The target is a YCII-related domain-containing protein from Actinomycetes.

Target sequence: MGKYMVVYTGLPGQDEDPAEVRAAWERWFQELGAAVTDPGDVFTAGRTVATDGSSSDGTRTKLTGYTMLEADDLDAAVAMAAKCPGLANAAIEVYASVPLDSL

Starting minibinder: SAEREELLRQAREAEARAYRRMREAGYDGHLLALAEQMYIWRKFGGKPVEDLSDDQLRALRKFYEFLA

All structures and outcomes here are computed predictions, and none has been measured.

## Mutant 1

Q: What does R23Y, in the binder's first helix, do to the starting design?

A: It is predicted to destabilize the complex. Arg23 only grazes the target's Gln14 and Asp15, whereas tyrosine rests on Pro18. Binder Val49 also loses its backbone hydrogen bond to target Glu26. A positive charge may suit this acidic loop better than a ring. The starting design remains the incumbent.

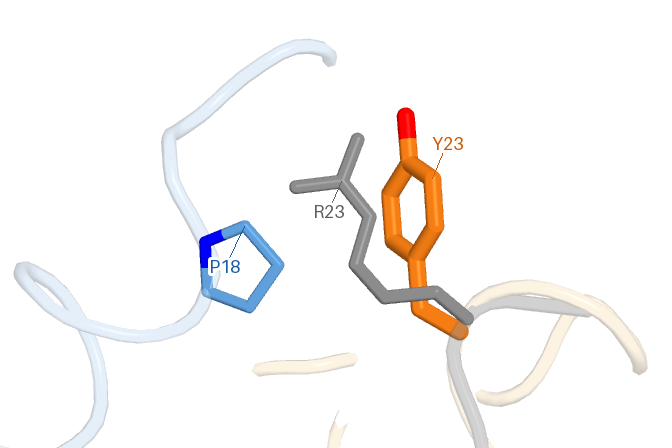
R23Y near target Pro18, with the old binder overlaid on the new pose (old side chain gray, new orange, target residues blue). Dashes in these pictures mark polar contacts in a single prediction; the text goes by what most predictions agree on, which may be fewer bonds.

## Mutant 2

Q: How does H30V, early in the binder's second helix, fare?

A: Strong destabilization is predicted, and no reliable pose emerges. His30 hydrogen-bonds to the target's Glu16, Trp25 and Asn89 while lying against Val21, Trp25 and Pro85. Valine's side chain cannot form hydrogen bonds, so it probably removes an anchor.

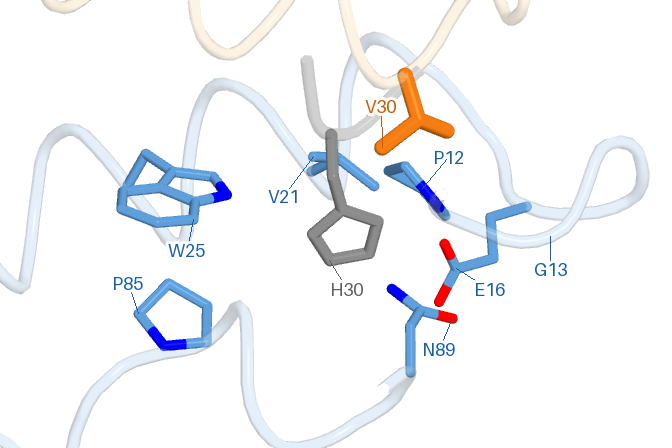
H30V among target Glu16, Val21, Trp25, Pro85 and Asn89.

## Mutant 3

Q: What follows from L34N, one turn along that helix?

A: The substitution is predicted to stabilize the complex and is carried forward. Leu34 touches the target's Tyr8, Trp25, Phe29 and Val42, while asparagine touches Tyr8 and Trp25. Binder Arg23 gains a hydrogen bond to the target's Gly13 backbone, and His30 loses its bond to target Asn89. These contacts do not readily explain why a polar residue helps in a hydrophobic patch.

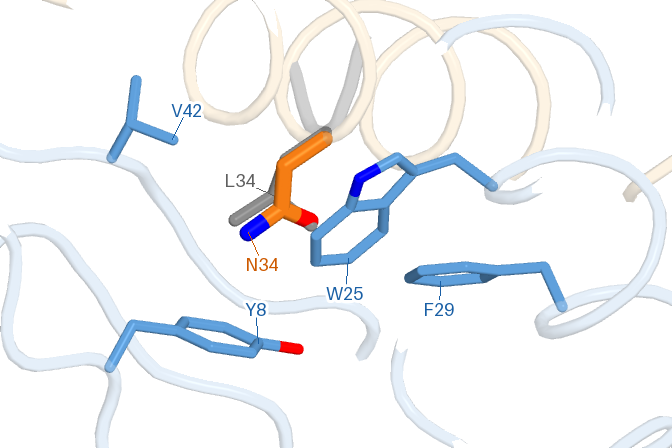
L34N beside target Tyr8, Trp25, Phe29 and Val42.

## Mutant 4

Q: D28E lengthens an acidic side chain in the loop before the binder's second helix. What happens?

A: The complex is predicted to be greatly destabilized, with no dependable binding pose. Asp28 hydrogen-bonds to the target's Asn89. Glutamate keeps the charge, so the likely problem is its longer reach.

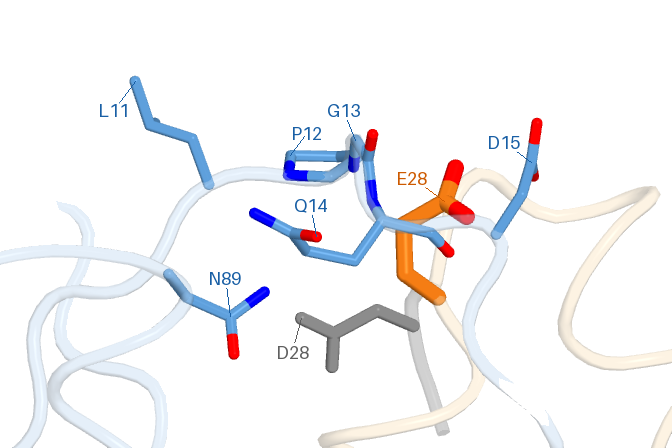
D28E with target Leu11 through Asp15 and Asn89.

## Mutant 5

Q: What is the effect of Y27F, in the same loop?

A: Stabilization is predicted, and this mutant becomes the incumbent. Phenylalanine still lies against the target's Thr44 but gives up tyrosine's hydrogen bond to that residue's backbone. Binder Arg42 gains contact with target Pro39. The hydroxyl appears dispensable, perhaps because its bond does not repay the cost of shedding water.

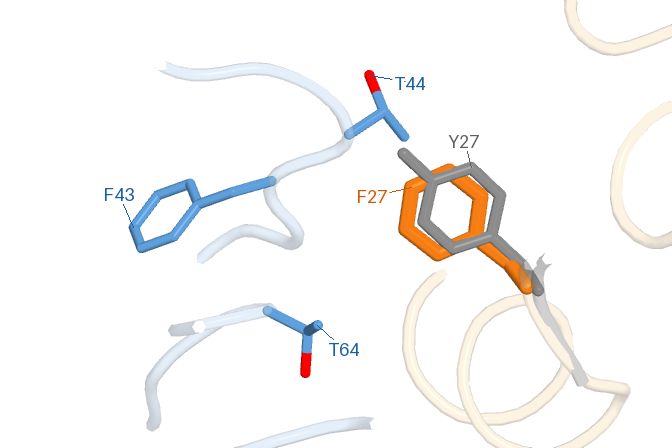
Y27F near target Phe43, Thr44 and Thr64.

## Mutant 6

Q: How does the complex respond to Y19V in the binder's first helix?

A: It is predicted to be sharply destabilized. Both tyrosine and valine touch the target's Pro18, so the contacts alone do not explain the drop. An aromatic face may cover proline better, and beta-branched valine is also a poor helix former.

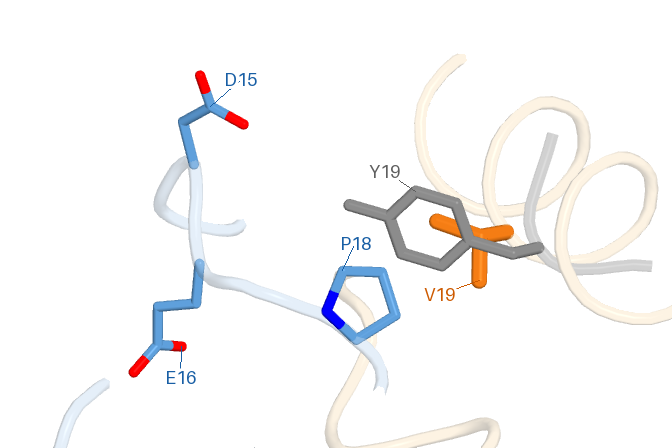
Y19V near target Asp15, Glu16 and Pro18.

## Mutant 7

Q: What does P48L do in the loop after the binder's second helix?

A: Predicted stability is essentially unchanged, so the incumbent stays. Leucine settles against the target's Glu26 and Gln30, which proline only brushes, while binder Arg42 loses contact with target Pro39. The gain and loss may cancel.

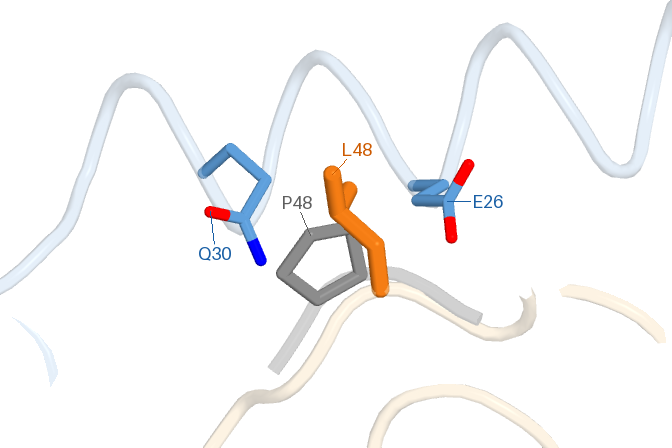
P48L beside target Glu26 and Gln30.

## Mutant 8

Q: What comes of M38S, midway along the binder's second helix?

A: This mutant is predicted to destabilize the complex. Methionine spans the target's Pro39, Gly40, Asp41 and Val42, whereas serine touches only Pro39 and hydrogen-bonds to its backbone. Binder Tyr19 gains a bond to the target's Glu16 backbone, but in this background the added bonds apparently cannot offset the lost packing.

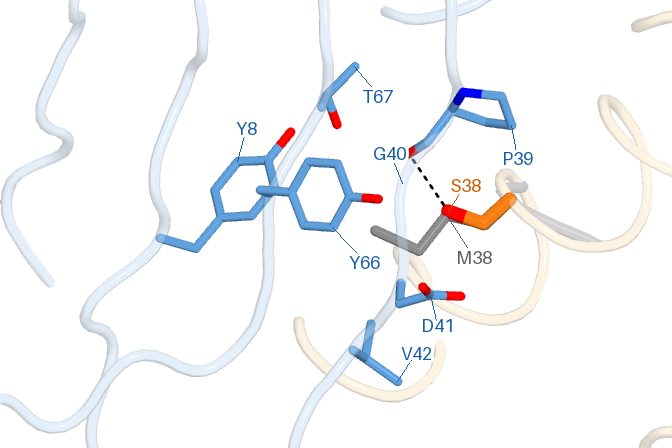
M38S with target Tyr8 and Pro39 through Val42.

## Mutant 9

Q: How does R12H+R23N+A35V+R42I, spread over the binder's first two helices, compare with the incumbent?

A: It is predicted to destabilize the complex severely and yields no trustworthy pose. In the incumbent, Arg23 forms a salt bridge with target Asp15, and Arg42 with target Asp38 and Asp41. Losing those charges is a plausible cause, as is crowding where binder Ala35 meets target Val42. Removing Arg12's like charge near target Arg22 does not rescue the combination.

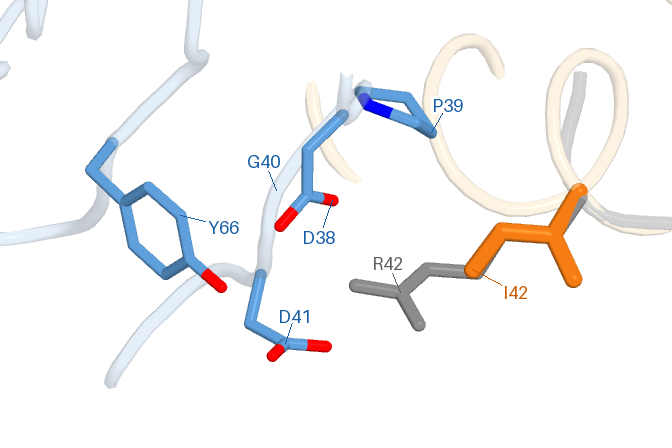
R42I near target Asp38 through Asp41, with the mutant overlaid on the incumbent's pose.

## Mutant 10

Q: What happens with R12I+N34L+M38S+P48L, which alters two binder helices and a loop?

A: Together they are predicted to stabilize the complex, and all are carried forward. Ile12 barely reaches the target's Arg22, removing a likely repulsion between arginines. The restored Leu34 touches target Tyr8, Trp25 and Val42, as Asn34 does in the preceding design. Ser38 now hydrogen-bonds to the target's Gly40 backbone, and Leu48 lies against its Glu26 and Gln30. Binder Tyr19 and Arg23 gain bonds to the backbone of target Glu16 and Pro12, respectively.

No single substitution can take the credit. Tried alone, M38S is unfavorable and P48L neutral, so context may matter.

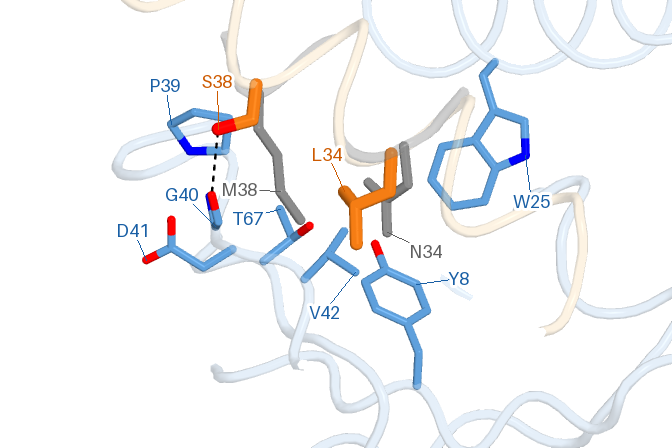
N34L+M38S with target Tyr8, Trp25 and Pro39 through Val42.

## Mutant 11

Q: What does G29P+L31P+L34I+S38D do in the binder's second helix?

A: A large destabilization is predicted, with no credible pose. Leu31 normally touches the target's Val42 and Thr64, and Leu34 its Tyr8, Trp25 and Val42. Prolines could distort the helix presenting them, while aspartate at binder position 38 could repel the target's nearby Asp41. These effects cannot be separated.

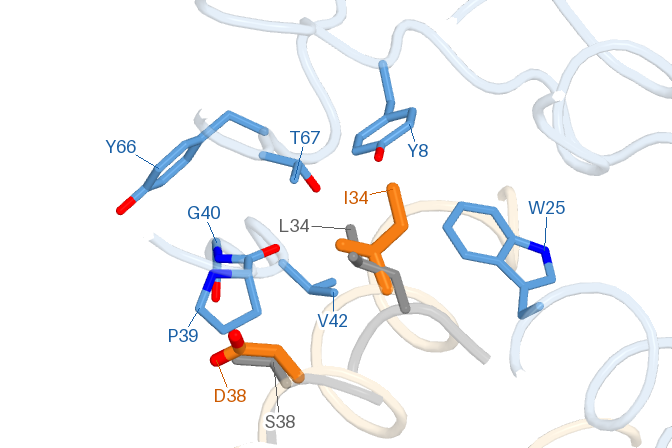
L34I+S38D near target Tyr8, Trp25, Pro39, Gly40 and Val42, with the mutant overlaid on the incumbent's pose.

## Mutant 12

Q: How does Y19R+F27R+L31E+L48P, in the binder's first two helices and loops, turn out?

A: The complex is predicted to be much less stable. Arg19 keeps contact with target Pro18 but lacks tyrosine's bond to Glu16. Arg27 trades packing on target Thr44 for a bond to the Phe43 backbone. Glu31 loses target Thr64, and Pro48 loses target Glu26. Charges probably substitute poorly for the rings and leucine at these sites.

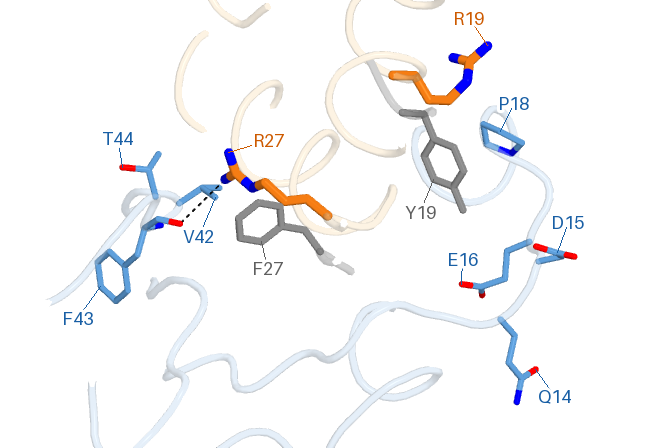
Y19R+F27R near target Glu16, Pro18, Phe43 and Thr44.

## Mutant 13

Q: What results from F27L+H30S+Q37R+R42T, in and just before the binder's second helix?

A: The set is predicted to destabilize the complex drastically, leaving the pose unresolved. It replaces the ring on target Thr44, the histidine bonded to target Glu16 and Trp25, the glutamine against target Trp25, Glu26 and Phe29, and the arginine bridging target Asp38 and Asp41. Given H30V, losing histidine might suffice, though it is not isolated here.

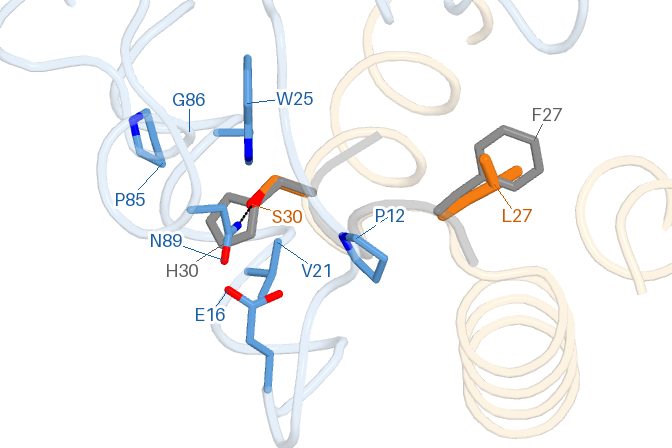
H30S+F27L with target Glu16, Val21, Trp25, Pro85 and Asn89.

## Mutant 14

Q: What is the effect of S38V in the binder's second helix?

A: Destabilization is predicted. Valine touches the target's Pro39 and Gly40 but cannot make serine's hydrogen bond to the Gly40 backbone. Binder Arg42 also loses its salt bridge to target Asp41. Valine may fall between two workable options, lacking both serine's hydroxyl and methionine's reach.

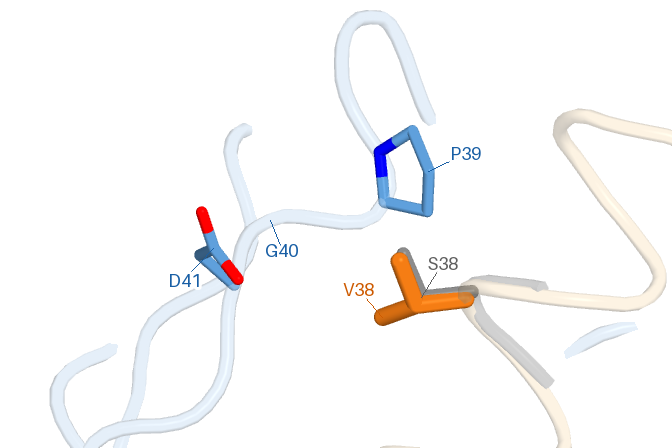
S38V beside target Pro39, Gly40 and Asp41.

## Mutant 15

Q: How does I12R+E15A+R23M+A35P, in the binder's first two helices, fare?

A: It is predicted to destabilize the complex heavily, and no convincing pose is found. Near target Arg22, it restores a like charge and removes Glu15's salt bridge. Met23 cannot reproduce arginine's bonds to the target's Pro12 and Gly13 backbone or its bridge to Asp15. Pro35 may also kink the binder's helix. Any of these could contribute.

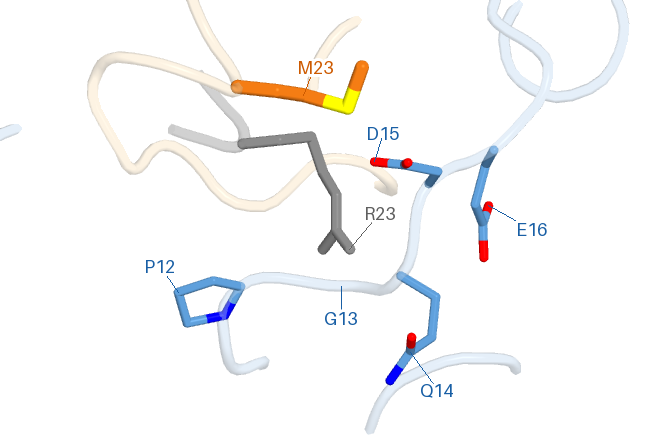
R23M with target Pro12 through Glu16.

## Mutant 16

Q: What follows from L31S+L34A+W41R+Y64F, in the binder's second and third helices?

A: Predicted stability falls steeply. Ser31 only skims the target's Val42 and Thr64, and Ala34 retains Trp25 but loses Tyr8 and Val42. Arg41 keeps tryptophan's contacts with target Val36 and Pro39 and adds a bond to the Gly33 backbone. Phe64 loses tyrosine's faint contact with target Arg22. Thinner hydrophobic packing is a likely, though unisolated, cause.

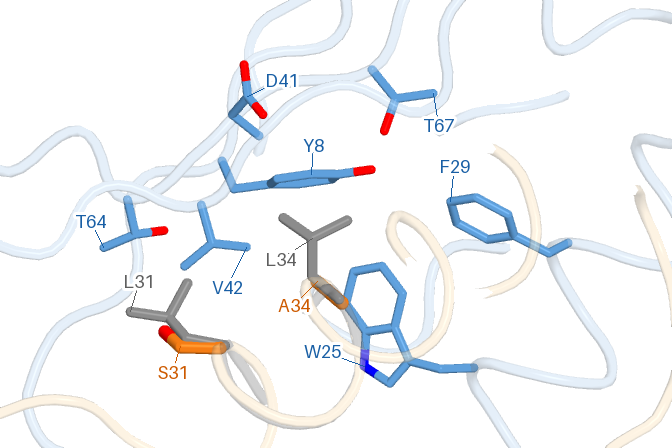
L34A+L31S near target Tyr8, Trp25, Val42 and Thr64.

## Mutant 17

Q: What does A33I do in the binder's second helix?

A: The complex is predicted to be about as stable as before, and the incumbent is kept. Isoleucine retains alanine's contacts with target Val21 and Trp25 and adds Arg22, but binder Gln37 slips off target Trp25. The site seems to accept extra bulk without rewarding it.

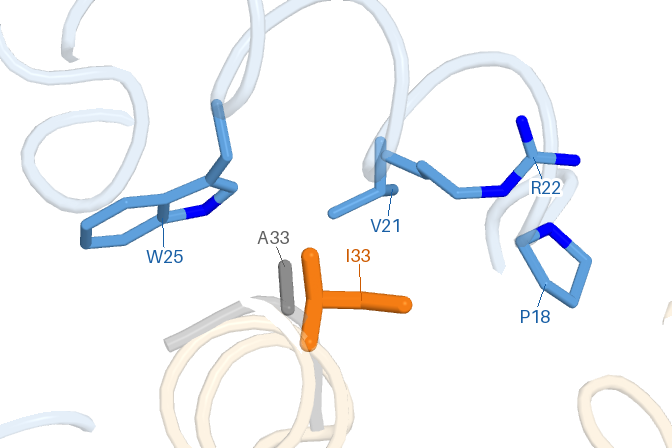
A33I with target Pro18, Val21, Arg22 and Trp25.

## Mutant 18

Q: How does R23Y+D28Q+L31I+L48M, in the binder's first two helices and loops, compare?

A: Marked destabilization is predicted. Tyr23 touches the target's Gly13 and Gln14 without arginine's hydrogen bonds or salt bridge. Gln28 leaves target Gly10, Leu11 and Asn89 for Pro12, Gly13 and a bond to the Gln14 backbone. Ile31 and Met48 keep their predecessors' partners. Suspicion therefore falls on binder positions 23 and 28, consistent with R23Y and D28E alone.

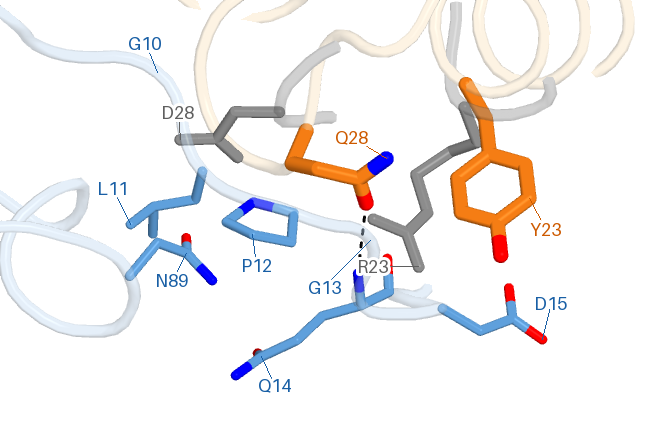
D28Q+R23Y with target Gly10 through Asp15 and Asn89.

## Mutant 19

Q: What happens with E15L+S38M+L48P+V49I, in the binder's first two helices and the following loop?

A: This combination is predicted to destabilize the complex. Leu15 still touches target Pro18 and Arg22 but forms no salt bridge. Met38 covers target Pro39 through Val42 without serine's hydrogen bond. Pro48 keeps target Glu26 and Gln30, and Ile49 adds contact with Arg22 and Glu26. Binder Arg23 loses its bonds to the target's Pro12 and Gly13. The added packing apparently fails to make up for the lost polar contacts.

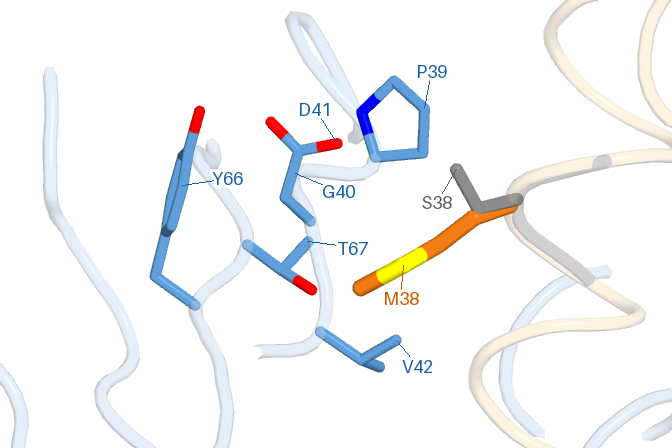
S38M with target Pro39 through Val42, Tyr66 and Thr67.

## The resulting design

Mutant 10 is the best overall. It differs from the start by R12I+Y27F+M38S+P48L and is predicted to form a far more stable complex, with a confidently modelled interface.

Final sequence: SAEREELLRQAIEAEARAYRRMREAGFDGHLLALAEQSYIWRKFGGKLVEDLSDDQLRALRKFYEFLA

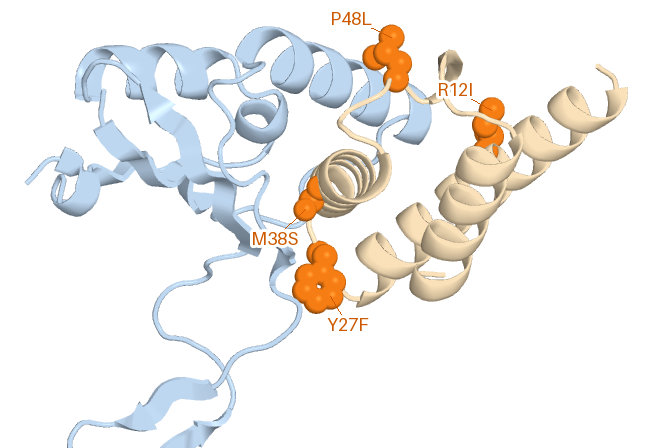
The final complex, target pale blue and binder pale orange, with side chains that differ from the start as orange spheres.

## What the target wants

The predictions favor histidine at binder position 30, bonded to target Glu16 and Trp25, and a short aspartate at 28, bonded to target Asn89. They favor aromatic rings at 19 and 27, with tyrosine over target Pro18 and phenylalanine on target Thr44. Binder Leu31, Leu34, Gln37 and Trp41 cover the largely hydrophobic surface around target Trp25, Val42 and Pro39, although asparagine also serves at 34.

Complementary charges appear to secure the edges: binder Glu15 pairs with target Arg22, Arg23 with target Asp15, and Arg42 with target Asp38 and Asp41. The evidence for Glu15 and Arg42 comes only from combined substitutions, as does that for a neutral residue at 12. Position 38 suits methionine or serine depending on context, while 33 and 48 tolerate some change.

The predictions disfavor replacing His30, lengthening Asp28, and putting tyrosine at 23 or valine at 19 or 38. Combinations that remove salt bridges, shrink or charge the hydrophobic residues, or put prolines in the second helix also fare poorly.